Designing a minibinder against an N-acetyltransferase domain

The target is an N-acetyltransferase domain-containing protein, possibly a single domain of it. Its site centers on a helical surface that mixes aromatic, polar and charged side chains, with further arginines on nearby strands and a loop.

Target sequence: MIRMARPSDAKAIAQVHVSSWQDAYRDLMPAEYLNSLEANLAQRESFWVRSIESGEPCVLVAELNEQVVGWISVGASRDEDITGGNAGEVMSIYVLARYWQTGVGSALWEAGLQYLLKQGYQRLTLWVLTRNERAIRFYRKAGCVEQAGSERNLERGGVALVEVRYELPFSRSR

The starting binder, 72 residues long: MSAIERRAKEVAEEFSPEMLFDEMVEKVARAVRELGIRSDSEFRELGAGLDRNYDFDDDLQLFFLIREARKQ

Here is the predicted structure of the unmutated complex.
């Protein structure tokens, strides 16, 4: 079941976030960095309480058997080069590894897309690590296209990484 | 080094993994008030300075930190 997050979900969301990073990025980031993420769970929980209470971004959770197993956050694009307020952003989407390839990720994606459509956005964007092949396959299958020339550098755990922006126009009718 | 970059380093040095997000927001908001930061470019400079001096696990945390501090 996909539903709006409540502040009481913040701990579960923080736990899913850390666990999913450890599994998704095992081959992309240093193991010691990924293992250290548990040290800031309380800080992550307090962040999620604040984020959910604000309502911006919108946070949706996937709940199975009274357990949060994944979440998505969506809202207005954060990018400086996007003007006019016409693009939404998928800011993050994570699913516990044992629920990969079970349809949970697709259900979260569809719910986030419907939210962005209802808000009046005409397309969405997202950023993804260039080496995260699993996520890129998911986004391409959902119809997203890489935006040429968008690569940007970042650092995590002392390792240089590259991410690119993908986009999906919503209007294909007519 | 600009006044914003110098202050960002001082603020980031106070952060720790145990510090709750609301406390981080309050420390940044105090710096915003002390320096009179108002423009988008000044907030970007502040954010970049924080990011250089503290390892944010997710750019969402940094983005929200600046956004919440700006509201105060």
């Amino acid at each position: 079941m996909i539903r709006m997050a409540r502040p009481s979900d913040a701990k579960a969301i923080a736990q899913v976030h850390v666990s999913s990073w450890q599994d998704a990025y095992r081959d992309l980031m240093p193991a010691e960095y990924l293992n250290s993420l548990e040290a800031n769970l309380a800080q992550r929980e307090s962040f999620w309480v604040r984020s959910i209470e604000s309502g911006e971004p919108c946070v949706l959770v996937a709940e199975l058997n009274e357990q949060v197993v994944g979440w998505i956050s969506v809202g207005a694009s954060r990018d400086e080069d996007i003007t006019g307020g016409n693009a939404g952003e998928v800011m993050s989407i994570y699913v516990l590894a044992r629920y990969w390839q079970t349809g949970v990720g697709s259900a979260l994606w569809e719910a986030g897309l419907q939210y962005l459509l209802k808000q009046g956005y005409q397309r969405l964007t997202l950023w993804v690590l260039t080496r995260n092949e699993r996520a890129i396959r998911f986004y391409r299958k959902a119809g997203c296209v890489e935006q040429a020339g968008s690569e940007r550098n970042l650092e995590r755990g002392g390792v240089a990484l590259v991410e690119v922006r993908y986009e999906l126009p919503f209007s294909r009718s007519r | 080094m600009s006044a914003i970059e110098r202050r960002a380093k001082e603020v980031a040095e106070e952060f720790s993994p145990e510090m709750l997000f609301d406390e981080m927001v309050e420390k940044v908001a105090r710096a915003v008030r002390e320096l009179g930061i108002r423009s988008d470019s000044e907030f970007r400079e502040l954010g970049a300075g924080l990011d250089r001096n503290y390892d944010f696990d997710d750019d969402l945390q940094l983005f929200f930190l600046i956004r919440e501090a700006r509201k105060q």

All structures and binding outcomes here come from computation, and none has been measured. Each round makes one mutation in the parent, the best binder so far, and the mutation is carried forward only if predicted binding improves.

Binder R67, in helix 4, rests against target E56 and hydrogen-bonds to its backbone. What happens with R to Y at position 67?

Result: Predicted binding is reduced. The tyrosine hydrogen-bonds to E56, but the original packing and backbone bond are gone. A long, positive side chain probably suits this acidic neighbor better.

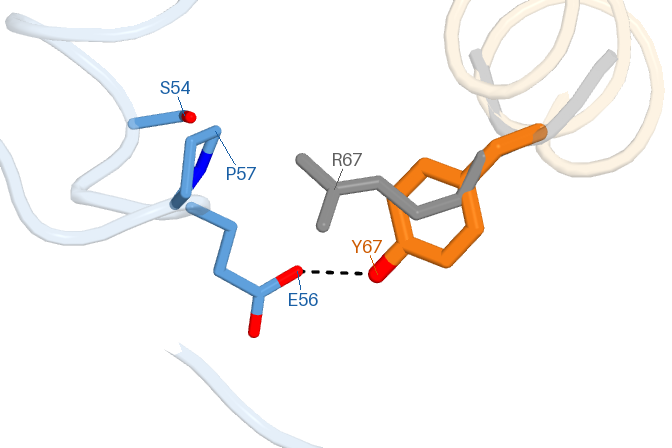
R to Y at position 67, with the old side chain gray, the new one orange, and target S54, E56 and P57 blue. These views use one predicted model apiece and draw its polar contacts as dashes; the text goes by what most predictions agree on, which may be fewer bonds.

Can a purely hydrophobic side chain stand in for that arginine against target E56, with R to I at position 67?

Result: The mutation is computed to be unfavorable. Isoleucine finds no lasting contact with the target, likely because it lacks both the reach and the hydrogen-bond donors of arginine.

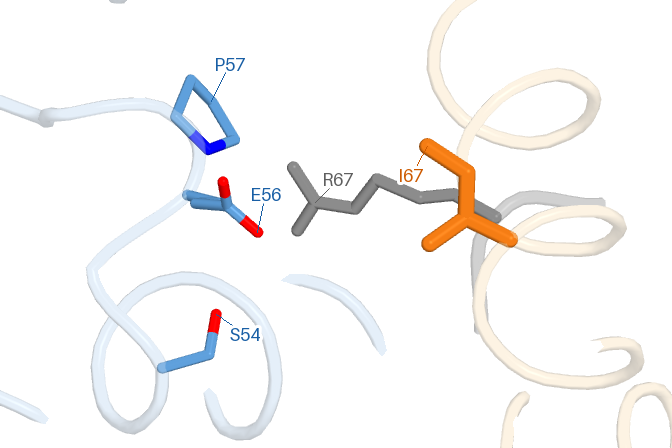
R to I at position 67, beside target S54, E56 and P57.

Binder L20 sits in a loop against target A42 and S46. What does L to K at position 20 do?

Result: It is predicted to be tolerated, and the parent stays. Lysine keeps the contact with S46 and loses A42. Its hydrocarbon stem may replace enough of the leucine.

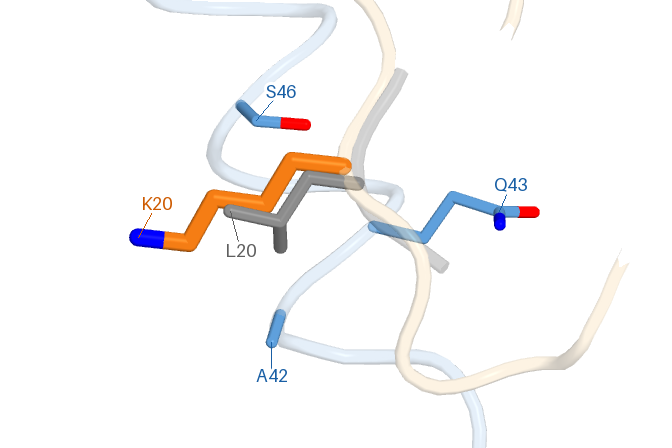
L to K at position 20, near target A42, Q43 and S46.

Binder D22, in helix 2, forms a salt bridge with target R50. What follows from removing the charge, with D to M at position 22?

Result: Predicted binding is essentially unchanged, so aspartate remains. Methionine lies against R50, and this packing may make up for the missing salt bridge.

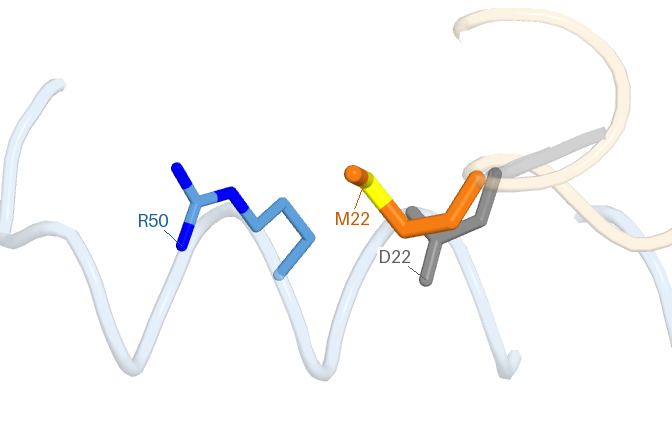
D to M at position 22, with target R50.

The binder's loop residue M19 hydrogen-bonds through its backbone to target Q43. How does the polar replacement M to Q at position 19 fare?

Result: The change is computed to be neutral and is not kept. The bond to Q43 persists, as is reasonable for one made by the main chain.

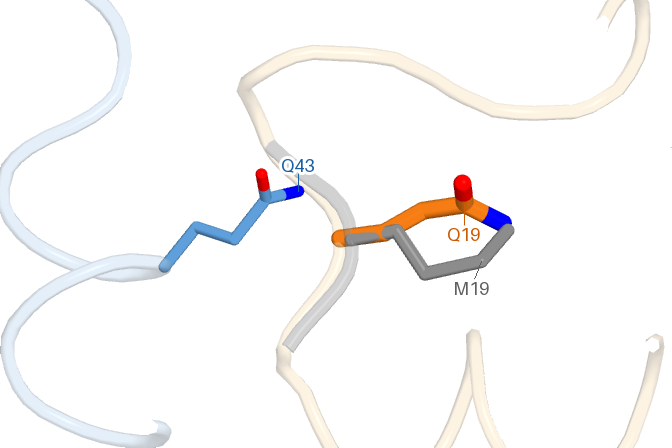
M to Q at position 19, with target Q43.

And what of a short, branched side chain on that same backbone link to target Q43, with M to V at position 19?

Result: Predicted binding is greatly improved, and this design becomes the parent. The backbone bond stays. Elsewhere, binder Y54 and D55 gain hydrogen bonds to target Q43 and Y33 respectively, while binder D57 loses one to target N40. Valine adds no contact itself, but it restricts the backbone more than methionine or glutamine does, and may settle the loop into a useful shape.

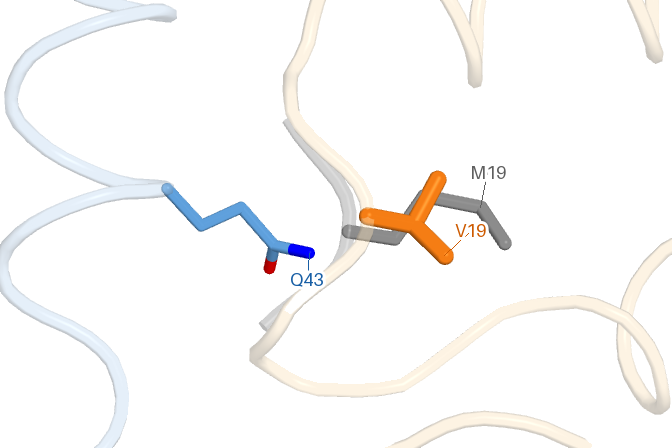
M to V at position 19, with target Q43.

In this parent, binder D22 both leans on target R50 and pairs with its charge. What does an aromatic ring do here, with D to Y at position 22?

Result: The mutation is predicted to be damaging. Tyrosine only grazes R50, so it apparently gives up the salt bridge without the packing that methionine offers.

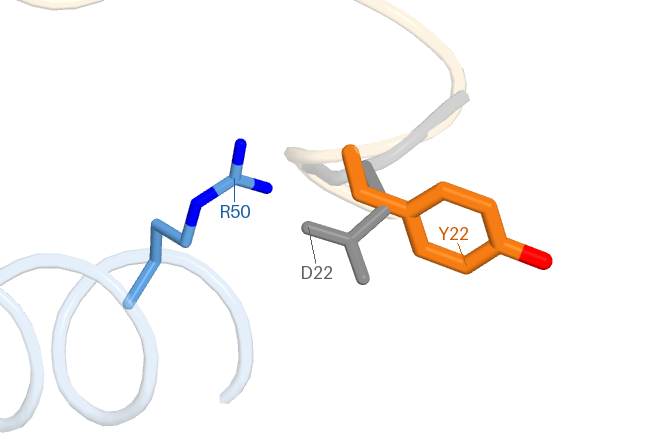
D to Y at position 22, with target R50.

Suppose the aspartate paired with target R50 is trimmed instead. How does D to A at position 22 compare with the parent?

Result: Predicted binding is reduced. Alanine hardly reaches R50, which supports the idea that this position needs a substantial contact with the arginine, through either charge or packing.

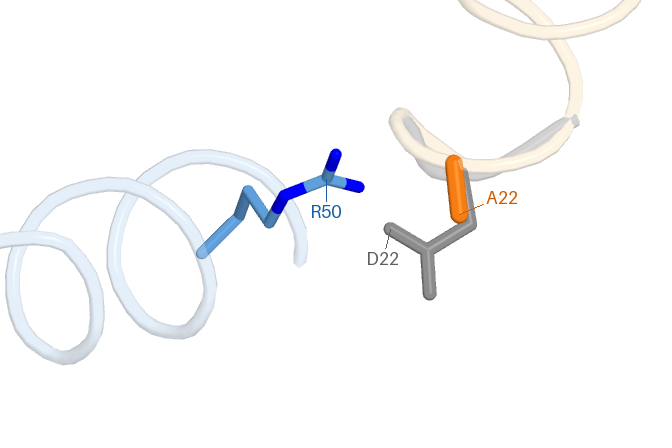
D to A at position 22, with target R50.

Binder F21, in helix 2, nestles against target S46, F47 and R50, and its backbone hydrogen-bonds to S46. What comes of F to M at position 21?

Result: Methionine is predicted to be tolerated, though the parent keeps phenylalanine. The backbone bond and the packing against S46 and F47 survive, while the R50 contact goes. A sizable hydrophobic side chain seems sufficient, even without a ring.

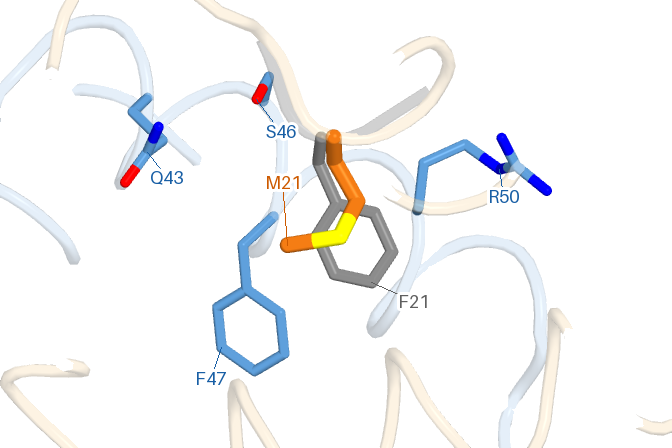
F to M at position 21, among target Q43, S46, F47 and R50.

The binder's loop residue P17 touches target N40. What is the effect of P to Y at position 17?

Result: It is computed to be unfavorable. Tyrosine touches both A39 and N40 on the target, so the contacts do not explain the loss. Proline's rigidity may help to shape the loop.

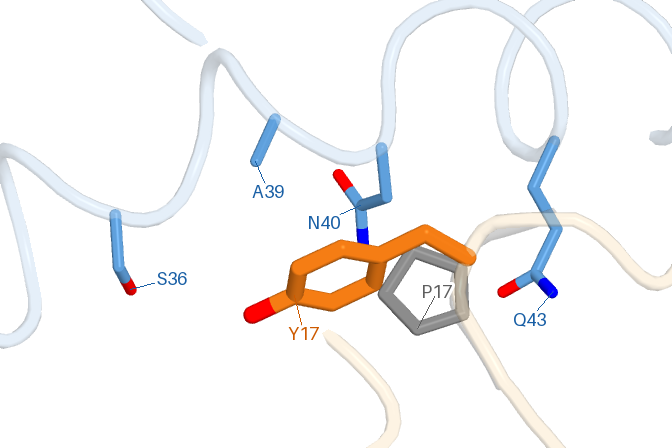
P to Y at position 17, near target S36, A39, N40 and Q43.

Binder L60, in helix 4, lies against target F47. Does the longer, more flexible side chain of L to M at position 60 make a difference?

Result: Predicted binding is about the same, and leucine stays. Methionine reaches target W48, S73 and M91 as well as F47. The cost of ordering a flexible chain may offset the wider contact.

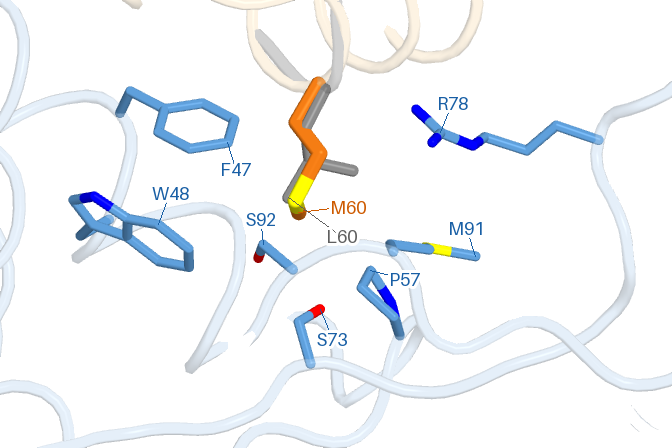
L to M at position 60, with target residues including F47, W48, S73 and M91.

Back at binder D22, the salt-bridge partner of target R50, what should we expect from D to P at position 22?

Result: The mutation is predicted to be severely damaging. Proline makes only glancing contact with target S46 and R50. Beyond losing the salt bridge, it removes a backbone NH and may distort helix 2, which could explain why it costs more than alanine.

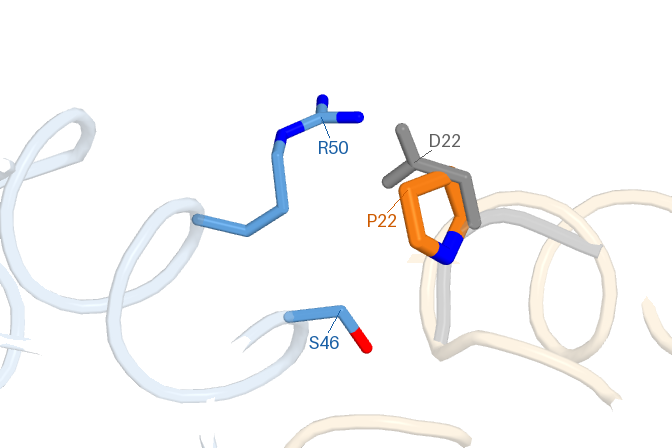
D to P at position 22, beside target S46 and R50.

Binder R67 still hydrogen-bonds to the backbone of target E56. What if its charge is reversed, with R to E at position 67?

Result: Predicted binding is sharply reduced. Glutamate holds no stable contact with the target. It cannot donate the hydrogen bond and is probably repelled by E56, a penalty that tyrosine and isoleucine escape.

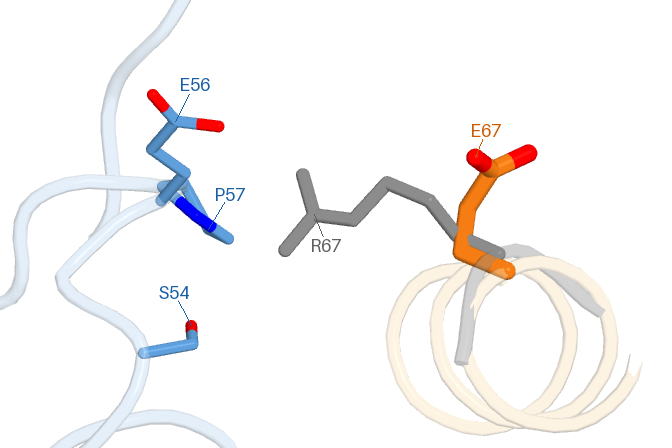
R to E at position 67, beside target S54, E56 and P57.

Binder S16 is another loop residue whose backbone hydrogen-bonds to target Q43. How does the design respond to S to Y at position 16?

Result: The change is computed to be strongly unfavorable. The binder can no longer be placed reliably on the target, so there are no new contacts to interpret. One possibility is that the ring is too bulky for this loop.

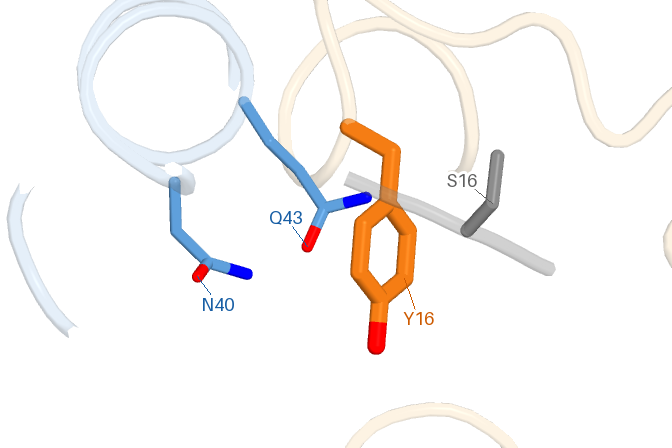
S to Y at position 16, overlaid on the parent's pose near target N40 and Q43.

Binder D59, in helix 4, forms salt bridges with target R78 and R152. Where does D to P at position 59 lead?

Result: Proline is predicted to be damaging. It merely brushes target R78 and R156, and both salt bridges disappear. This arginine-rich patch appears to prefer an acidic partner.

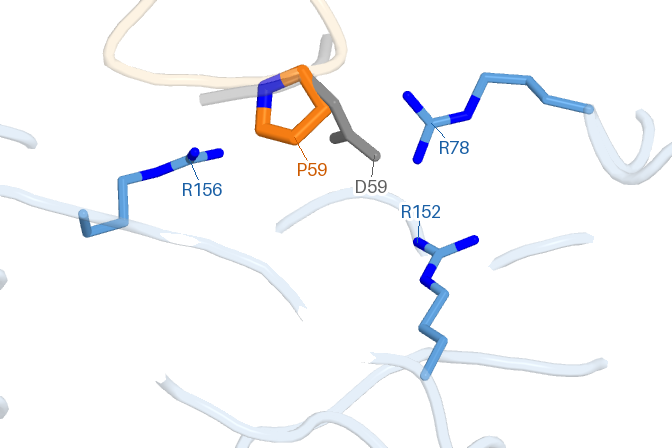
D to P at position 59, with target R78, R152 and R156.

Binder F21 contacts the positive R50 of the target as well as S46 and F47. What does an acid do there, with F to D at position 21?

Result: Predicted binding is greatly reduced, and no trustworthy bound arrangement emerges. Since methionine is tolerated, the likely cause is the loss of hydrophobic bulk, together with the cost of burying a charge beside F47.

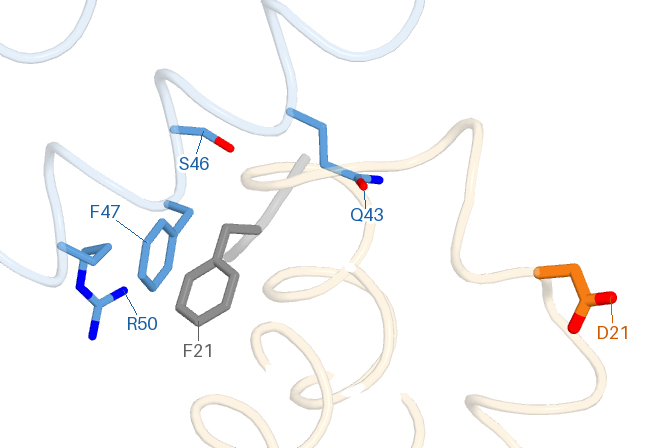
F to D at position 21, overlaid on the parent's pose with target Q43, S46, F47 and R50.

The binder's loop residue D57 sits against target L37 and forms a salt bridge with target R44. How does D to A at position 57 turn out?

Result: The mutation is predicted to be advantageous and joins V19 in the parent. Alanine only skims target W21, Y33, L37, R44 and R156. Elsewhere, binder L60 gains contact with target W48 and P57, and binder P17 with target A39, while binder E68 loses its salt bridge to target R50. Perhaps stripping water from the aspartate costs more than its salt bridge repays, or the smaller residue lets the binder seat better.

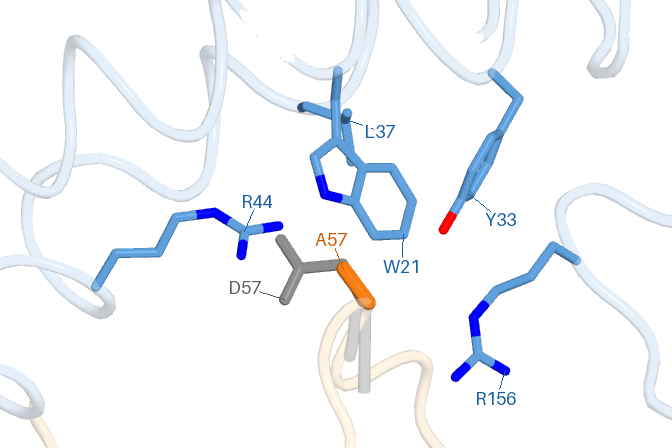
D to A at position 57, among target W21, Y33, L37, R44 and R156.

Binder Q61, in helix 4, rests on target F47. What happens with a nonpolar side chain of similar length, Q to M at position 61?

Result: It is computed to be favorable and is kept. Methionine packs against target R44 as well as F47. The backbone of binder A57 gains a hydrogen bond to target R156, and binder D58 gains one to target H17, though the recent contacts with target A39 and P57 lapse. A thioether probably suits the aromatic ring and the arginine's stem better than an amide does.

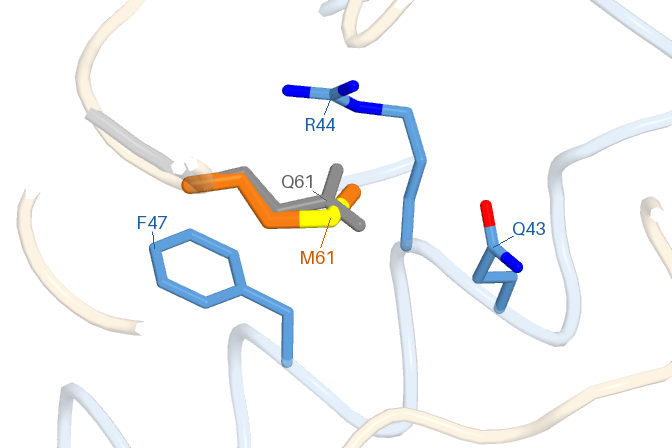
Q to M at position 61, with target Q43, R44 and F47.

The best design overall carries M to V at position 19, D to A at position 57 and Q to M at position 61, and its predicted binding is greatly improved over the start. Its interface is modelled with confidence.

Final sequence: MSAIERRAKEVAEEFSPEVLFDEMVEKVARAVRELGIRSDSEFRELGAGLDRNYDFADDLMLFFLIREARKQ

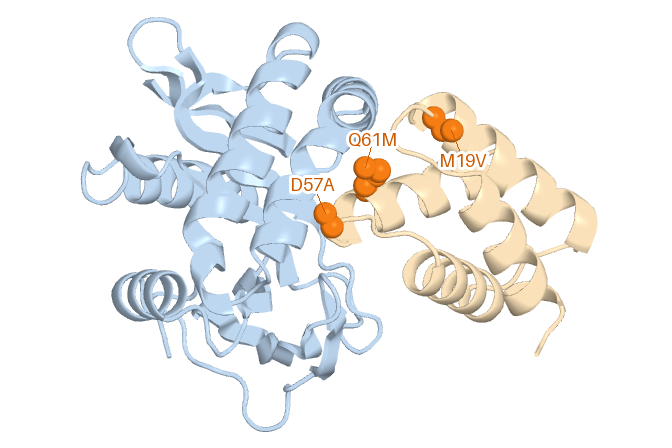
The whole final complex, with the target pale blue, the binder pale orange, and side chains that differ from the start as orange spheres.

What, then, does this target want? The predictions favor hydrophobic cover for target F47, supplied by binder F21, L60, M61 and F64. Methionine serves about equally well at positions 21 and 60, and better than glutamine at 61. Around this core they favor complementary charges: binder D22 at target R50, where methionine is also tolerated in the starting design, binder D59 at target R78, and binder R67 at target E56.

In the binder's loops, the predictions favor small or conformationally restricted residues: S16, P17 and V19 along the stretch that bonds to target Q43, and alanine over aspartate at position 57, despite the lost salt bridge. They argue most strongly against an acid at binder position 21 or 67, proline at 22 and tyrosine at 16.